The target was a flavin reductase from Pelagibacterium lentulum, an enzyme of the kind that reduces flavin cofactors. The site lay along an exposed β-strand and the largely hydrophobic surface beside it.

Target sequence: MPLQKGLASTLSPDGDQSAPEVSVRTLTLDGIPLEAGPVSHRQFADTMAHLASSVCIVTSGEAGQWEGRTVTAMASLSATPPSLVVSITKGSALAEQIVRTGGFSVAMLASDQNDIADIFAGKSISGGRFDTGQWQSWASGRPKLSGAMAVIDCQLAGVIELDTHCLFAGVFMASEFGDHKPLLWHNRGYAYLAG

Starting minibinder, 79 residues: MVDKAEVVRQFRALLDYAAAIQAAIRAATGSDKRLKLIHFVYLDPDDDPDEILEALAGELEEAERRGVDVTIEFRDRKS

Modelled complex:
């Protein structure tokens, strides 16, 4: 049975047509061939830029040794127990503090807090990162941002290790929210709800 | 005393999430790399880890069948 060389080469946008005799068959669980190759990295990135997401700060540590990072990759995990998942770069200081202390906190930023988002994304080096914003401590000792749309303190329930990131699952130990509009990320920039 | 039913529910949610990701990676790439899942269980002084492991036994067998590498890490409950 001949390999499907032409199909693989027609699905390669870099134009590797000089080898039409190469055939690739990708199997599925049901034996139905998968389509050749996913979209390009550029098409993926351009598509994902359209996702409107709340801008969050994930933090961890204890007094005197707080770490934090701006993220948009946060999802609810379950209501029972009440839990969420965040994605953090493997081996980062924040990831190490989350495992060491057994917890992390999340601040869903309010629409007037884009300067905080910039600091924790690494856009400014003026002073210490926690010098921007008004930070209190939860009972756990983890950071609690004043004026955020919502804040959550989590006990670490699990880690799923991926190649470049860890997914940290946290159970809500405490949360507060206010009457604030969200800070959003859309089309590679800050965005805001109308009204 | 630790709530064993809540430990099992928490583990099941984590396992389902990890297994779904692993299945998607396997289907997309053909990779048989097993994801690692670490589940943290917080114990009071009188809790017996063996009783917790017994409560998780069915879920640990399910994790093995789904090909997810699991570690249960016991920690003392803080404050």
């Amino acid at each position: 049975m001949p390999l499907q060389k032409g199909l693989a080469s027609t699905l390669s946008p870099d134009g590797d047509q000089s080898a039409p005799e190469v055939s690739v068959r990708t199997l599925t669980l049901d034996g139905i061939p998968l389509e050749a190759g996913p979209v390009s990295h550029r098409q993926f990135a351009d598509t994902m830029a359209h996702l409107a997401s709340s801008v969050c700060i994930v933090t961890s540590g204890e007094a005197g040794q707080w770490e934090g990072r701006t993220v948009t990759a946060m999802a609810s995990l379950s209501a029972t127990p009440p839990s969420l998942v965040v994605s953090i770069t493997k081996g980062s200081a924040l990831a190490e503090q989350i495992v060491r202390t057994g917890g992390f906190s999340v601040a869903m930023l309010a629409s007037d807090q884009n300067d905080i988002a910039d600091i924790f994304a690494g856009k400014s080096i003026s002073g210490g990162r926690f010098d921007t914003g008004q930070w209190q401590s939860w009972a756990s000792g983890r950071p609690k941002l004043s004026g955020a749309m919502a804040v959550i303190d989590c006990q670490l329930a699990g880690v799923i290790e991926l190649d470049t990131h860890c997914l940290f699952a946290g159970v809500f130990m405490a949360s507060e929210f206010g009457d604030h509009k969200p800070l959003l990320w859309h089309n590679r920039g800050y965005a805001y709800l109308a009204g | 005393m630790v709530d064993k039913a809540e430990v099992v529910r928490q583990f099941r949610a984590l396992l389902d999430y990890a297994a779904a990701i692993q299945a998607a990676i396997r289907a997309a790439t053909g990779s048989d790399k097993r994801l690692k899942l670490i589940h943290f269980v917080y114990l009071d002084p009188d809790d017996d880890p063996d009783e917790i492991l017994e409560a998780l036994a069915g879920e640990l067998e399910e994790a093995e069948r789904r090909g997810v590498d699991v570690t249960i890490e016991f920690r003392d409950r803080k404050s």

The binder's first strand paired with the target's strand from Q155 to E161, while its first helix lay across target L77, P81, I160 and L167. All structures and binding outcomes described here were predicted by computer, and none was measured. Each mutant was built on the template, meaning the best design up to that point, and compared with it. Replacements always refer to the binder.

The first mutant carried Q10→T in the first helix, where glutamine had rested against target P81 and A157. The modelled interaction got stronger, and this became the template. Threonine touched only P81, while binder A13 reached target L77 and Y17 left target I160. The shorter side chain may have let the helix settle differently.

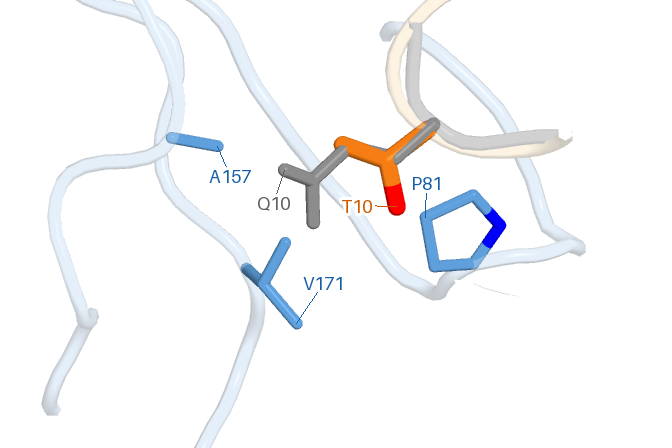
Q10→T near target P81, A157 and V171, with the old side chain in gray, the new one in orange and target residues in blue. Here and below, any dashes link polar atoms that lie close in one sampled model; the text follows the consensus of the predictions, so the two can differ.

E6→L and L14→I were made together in the same helix. E6 had only grazed target P81 in the template, and L14 had lain against target G158. The pair was predicted to be advantageous and was kept. L6 packed on P81, and I14 met target A157, I160 and A169. Both plausibly improved the hydrophobic fit, though their shares could not be separated.

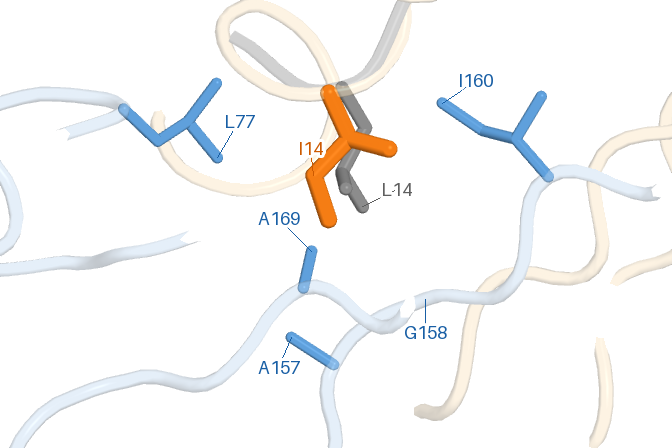
L14→I among target L77, A157, G158, I160 and A169.

A18→E changed a helix alanine that sat against target I160. By the model, this mutant was much less likely to bind. Glutamate still touched I160, but the binder moved to a different pose, probably because a larger, charged side chain fitted badly on that nonpolar surface.

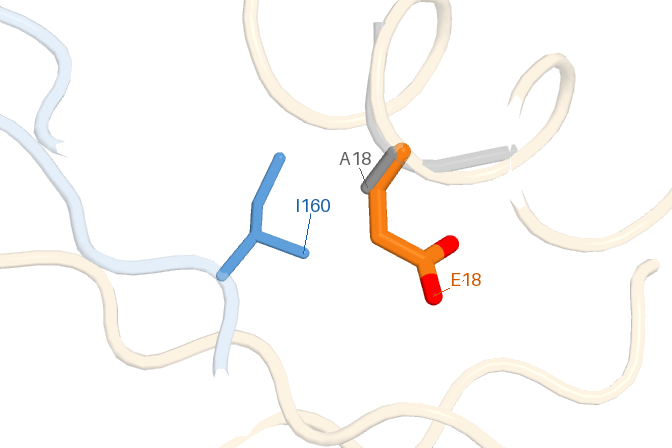
A18→E beside target I160, with the old binder overlaid on the new pose.

On the first strand, L37→W enlarged a residue that had only brushed target V159 and I160. The replacement was expected to hurt. Tryptophan packed on I160, but binder Y17 lost target L167, suggesting that the bulky ring disturbed the neighboring helix.

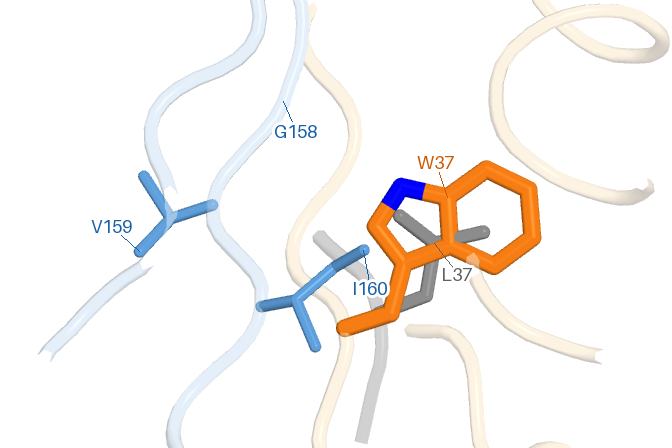
L37→W near target G158, V159 and I160.

Next came I38→T, at a position whose backbone was hydrogen-bonded to target V159. The result was a better predicted binder and a new template. The same backbone bond remained, so the contacts did not explain the gain. Threonine may have suited the position by keeping isoleucine's strand-favoring β-branch while being more polar.

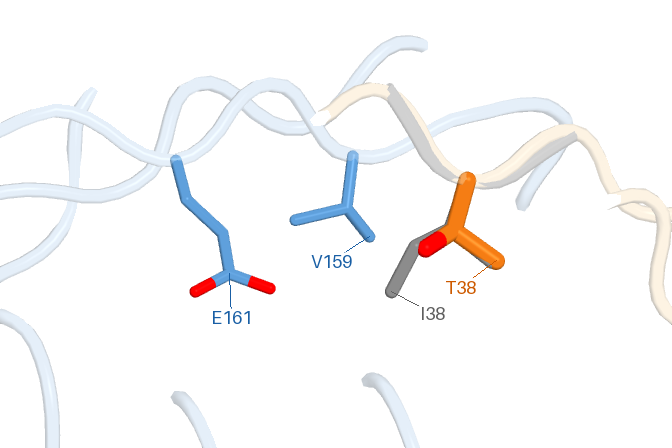
I38→T alongside target V159 and E161.

One mutant combined F40→L, R75→Q and S79→P. F40 had covered target L156 through V159 and made a backbone bond with A157. R75, on the second strand, had hydrogen-bonded to the backbone of target V99, and S79 had no lasting target contact. The modelled interaction got weaker. L40 kept the backbone bond but no longer reached V159, and neither Q75 nor P79 engaged the target. The lost packing, the lost V99 bond or both could have been responsible.

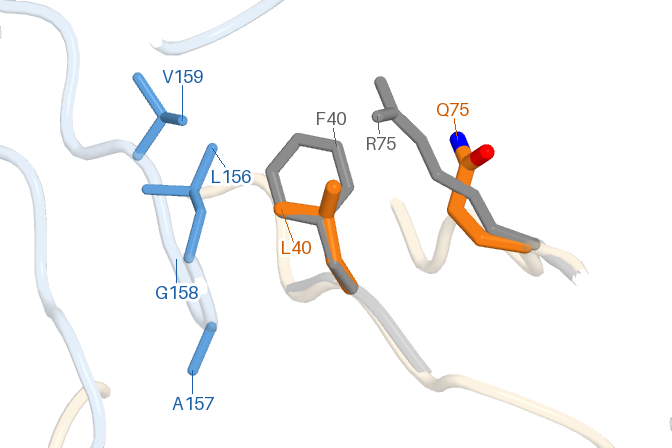
F40→L and R75→Q, with target L156 to V159 drawn and the old binder overlaid on the new pose.

A18→P and F40→Y altered the alanine on target I160 and the phenylalanine spanning target L156 to V159. Together they were predicted to be severely damaging. Tyrosine preserved the phenylalanine's contacts, whereas P18 lost I160. Proline disrupts helices and was the likelier cause, although the added hydroxyl was never tested alone.

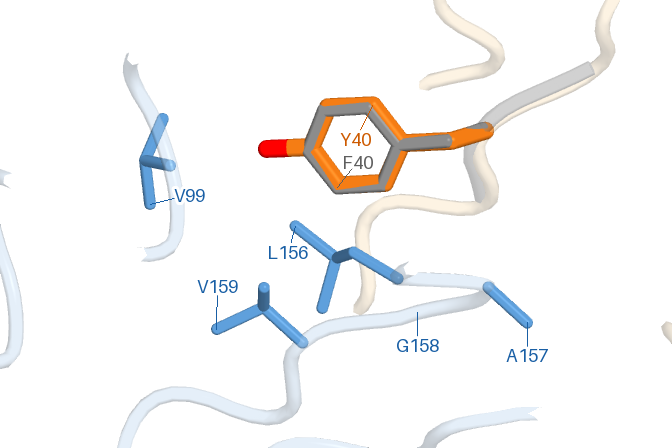
F40→Y with target V99 and L156 to V159.

L37→A shortened the leucine that lightly touched target V159 and I160. This gave a poorer predicted binder. Alanine made the same faint contacts, and binder Y17 regained I160. Since both a larger and a smaller side chain had fared worse, leucine may have been the right size to support the packing between the binder's own strand and helix.

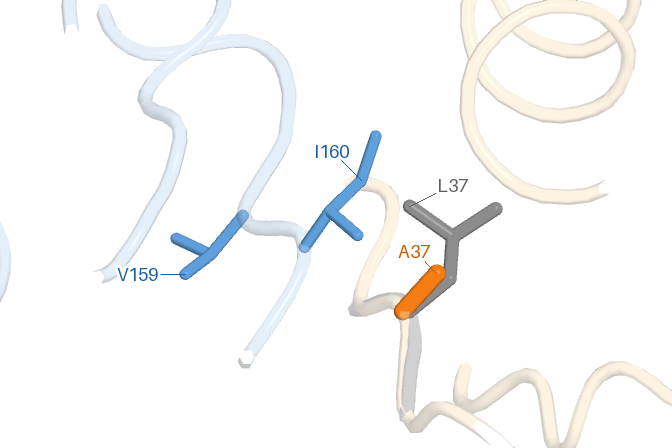
L37→A near target V159 and I160, with the old binder overlaid on the new pose.

Y17→W, A18→T and K36→E were then combined. Y17 had packed on target L77 and L167, and A18 on target I160. K36 had held target E161 through a backbone bond, packing and, in this template, a salt bridge. The mutant was far less likely to bind, by the model, and its pose changed. W17 met target A75, L77 and V85, and T18 stayed on I160. E36 kept the backbone bond but put a negative charge next to E161. Repulsion there and crowding along the helix were both plausible causes.

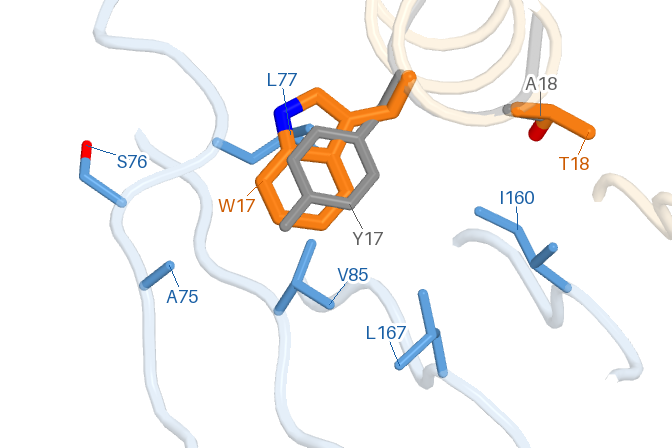
Y17→W and A18→T with target A75, L77, V85, I160 and L167, the old binder overlaid on the new pose.

L35→F replaced a strand leucine that lay on target L162. It was expected to hurt considerably. Phenylalanine touched both I160 and L162, so the contacts alone gave no explanation. The rigid ring may have been too large for this spot.

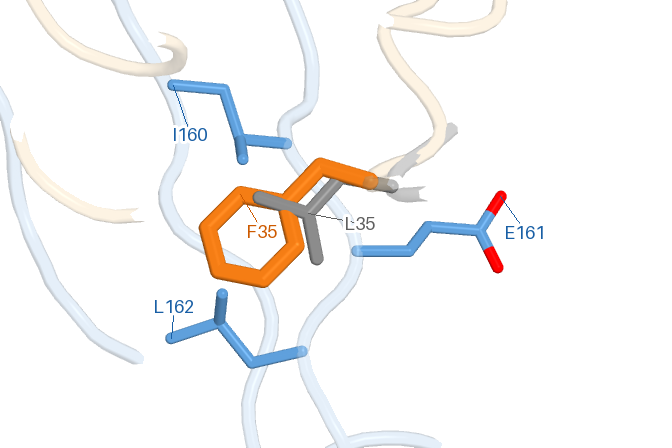
L35→F beside target I160, E161 and L162.

S79→K changed the binder's terminal residue, which had no stable contact with the target. The replacement was predicted to be tolerated, with no real gain, and the template stayed. Lysine also made no lasting contact. A salt bridge between binder K33 and target D163 disappeared, apparently at little cost.

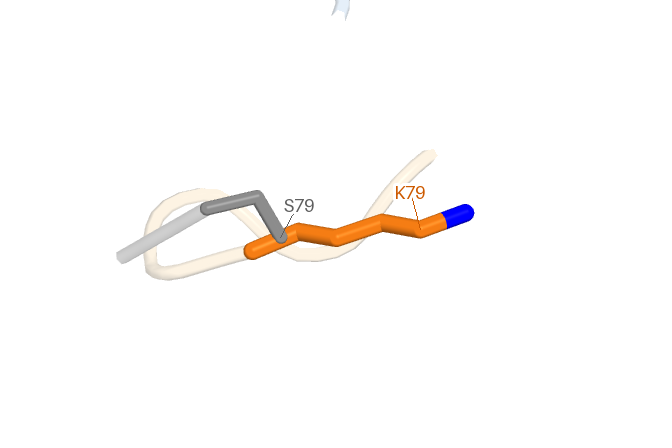
S79→K, with no target residue near enough to be drawn.

Another mutant brought together A13→M, I21→F and K36→Y. A13 had rested on target L77, I21 had skimmed target L162 and L167, and K36 had paired with target E161. The modelled interaction got much weaker. M13 reached target L77, S78, P81 and S83, F21 packed on L162, and Y36 stayed on E161 without the salt bridge. The binder shifted, and although Y17 picked up target I160, I14 lost it and L6 lost P81. The added bulk probably displaced the helix.

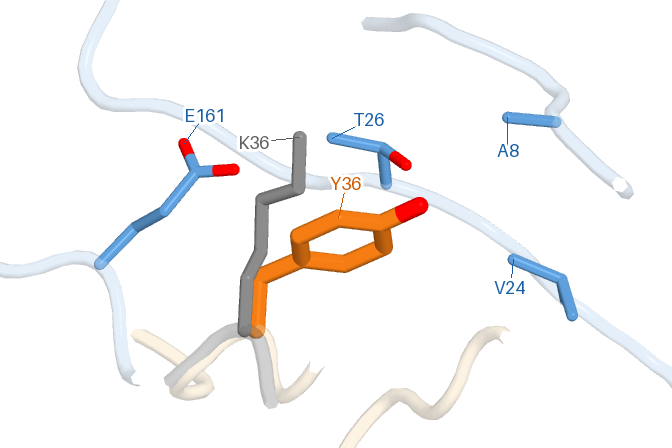
K36→Y with target A8, V24, T26 and E161, the old binder overlaid on the new pose.

Y17→K, K36→P and H39→Y followed. Y17 had lain on target L77 and L167, K36 had been salt-bridged to target E161, and H39 had hydrogen-bonded to the backbone of target A157. By the model this mutant was more likely to bind, and all three replacements entered the template. K17 packed on L77 and I160, presumably through its hydrocarbon stem. P36 kept both the packing on E161 and the backbone bond, which proline can make through its carbonyl. Y39 packed on A157, and binder L35 moved from target L162 to I160. No single replacement could be credited, but the E161 salt bridge appeared dispensable in this combination.

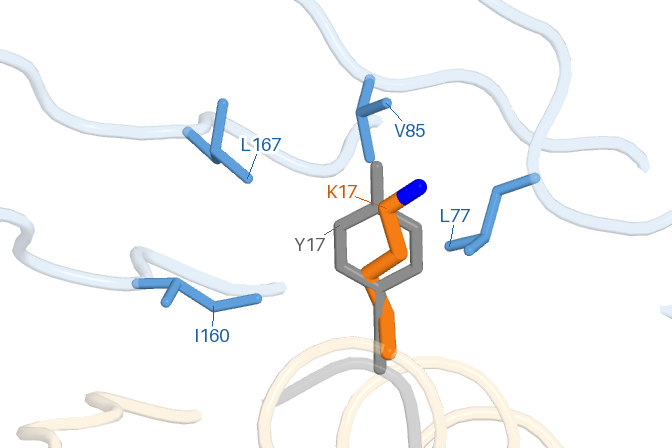
Y17→K among target L77, V85, I160 and L167.

K17→E and P36→G exchanged the lysine lying on target L77 and I160 and the proline against target E161. The combination was predicted to be damaging. E17 touched only I160, G36 kept just the backbone bond, and binder L35 lost I160. Reduced packing and glycine's flexibility may both have loosened the interface.

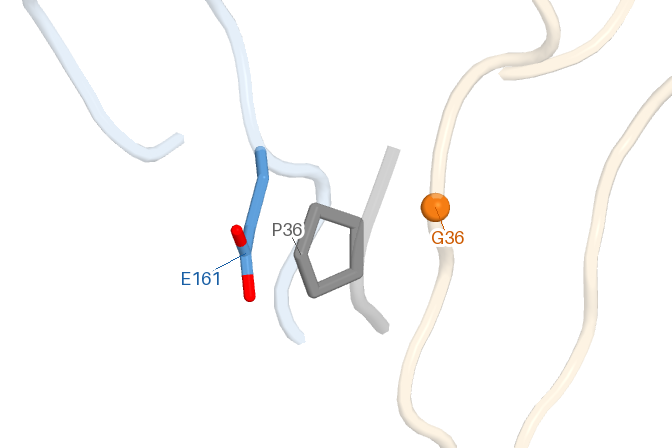
P36→G next to target E161.

L37→N was paired with Y42→A. L37 had made slight contact with target V159 and I160, while Y42 had packed on target Q155 and L156 and hydrogen-bonded to the L156 backbone. This was a much poorer predicted binder, with an altered pose. N37 touched I160, but A42 scarcely reached Q155 and made no hydrogen bond. Binder I14 lost I160 as L35 returned to target L162. Removing the tyrosine probably cost an anchor, and the polar residue at 37 may have added to the harm.

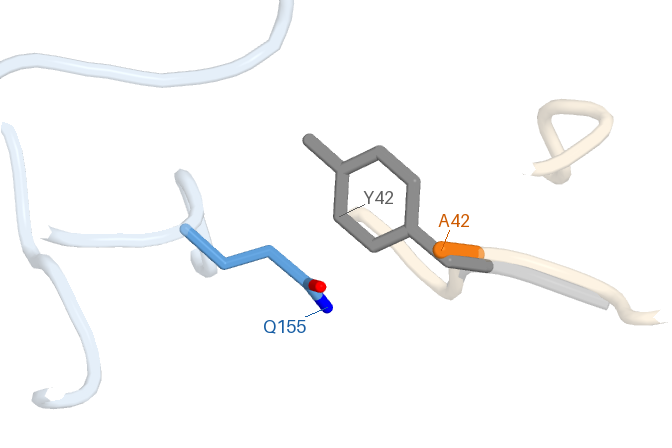
Y42→A near target Q155, with the old binder overlaid on the new pose.

P49→E and E64→D fell in the second helix, where neither original residue had a persistent target contact. Predicted binding was essentially unchanged, and the template was retained. The new residues also stayed clear of the target, which likely explained the lack of effect.

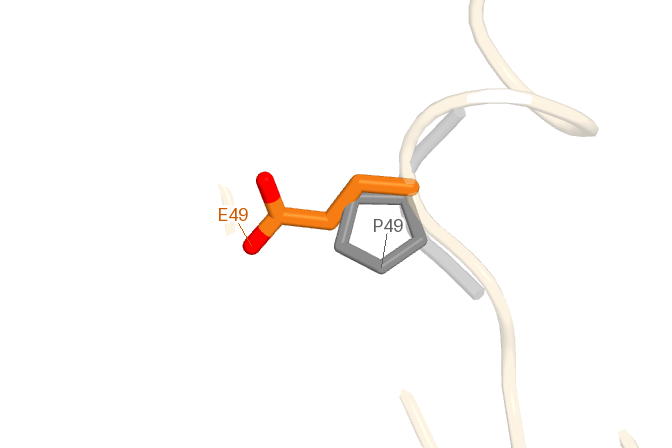
P49→E, with no target residue within drawing range.

The best design overall carried E6→L, Q10→T, L14→I, Y17→K, K36→P, I38→T and H39→Y. It was a far better predicted binder than the starting design, and its interface was modelled with confidence.

Final sequence: MVDKALVVRTFRAILDKAAAIQAAIRAATGSDKRLPLTYFVYLDPDDDPDEILEALAGELEEAERRGVDVTIEFRDRKS

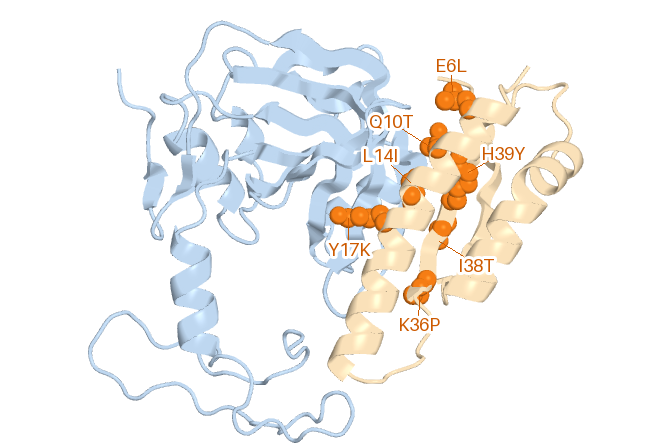
The whole final complex, with the target in pale blue, the binder in pale orange and side chains that differ from the start as orange spheres.

The predictions favored a binder that paired with the target's strand, using backbone bonds from positions 36, 38 and 40 to target E161, V159 and A157. Along that binder strand they favored leucine at 35 and 37, threonine at 38 and phenylalanine at 40. Tyrosine at 42 secured the target's Q155 and L156 end, and R75 reached the backbone of target V99. On the helix, the preferred side chains were modest in size: L6 and T10 on target P81, I14 on A157, I160 and A169, and alanine at 18 against I160. Lysine at 17, proline at 36 and tyrosine at 39 were favored as a set.

The predictions argued most directly against glutamate at 18, phenylalanine at 35, and tryptophan or alanine at 37. Evidence from combined replacements also cautioned against proline in the first helix, bulky residues on its contact face, a negative charge facing target E161, and shortening F40, Y42 or R75. A close fit around target I160 appeared to matter more than simply touching more of the target.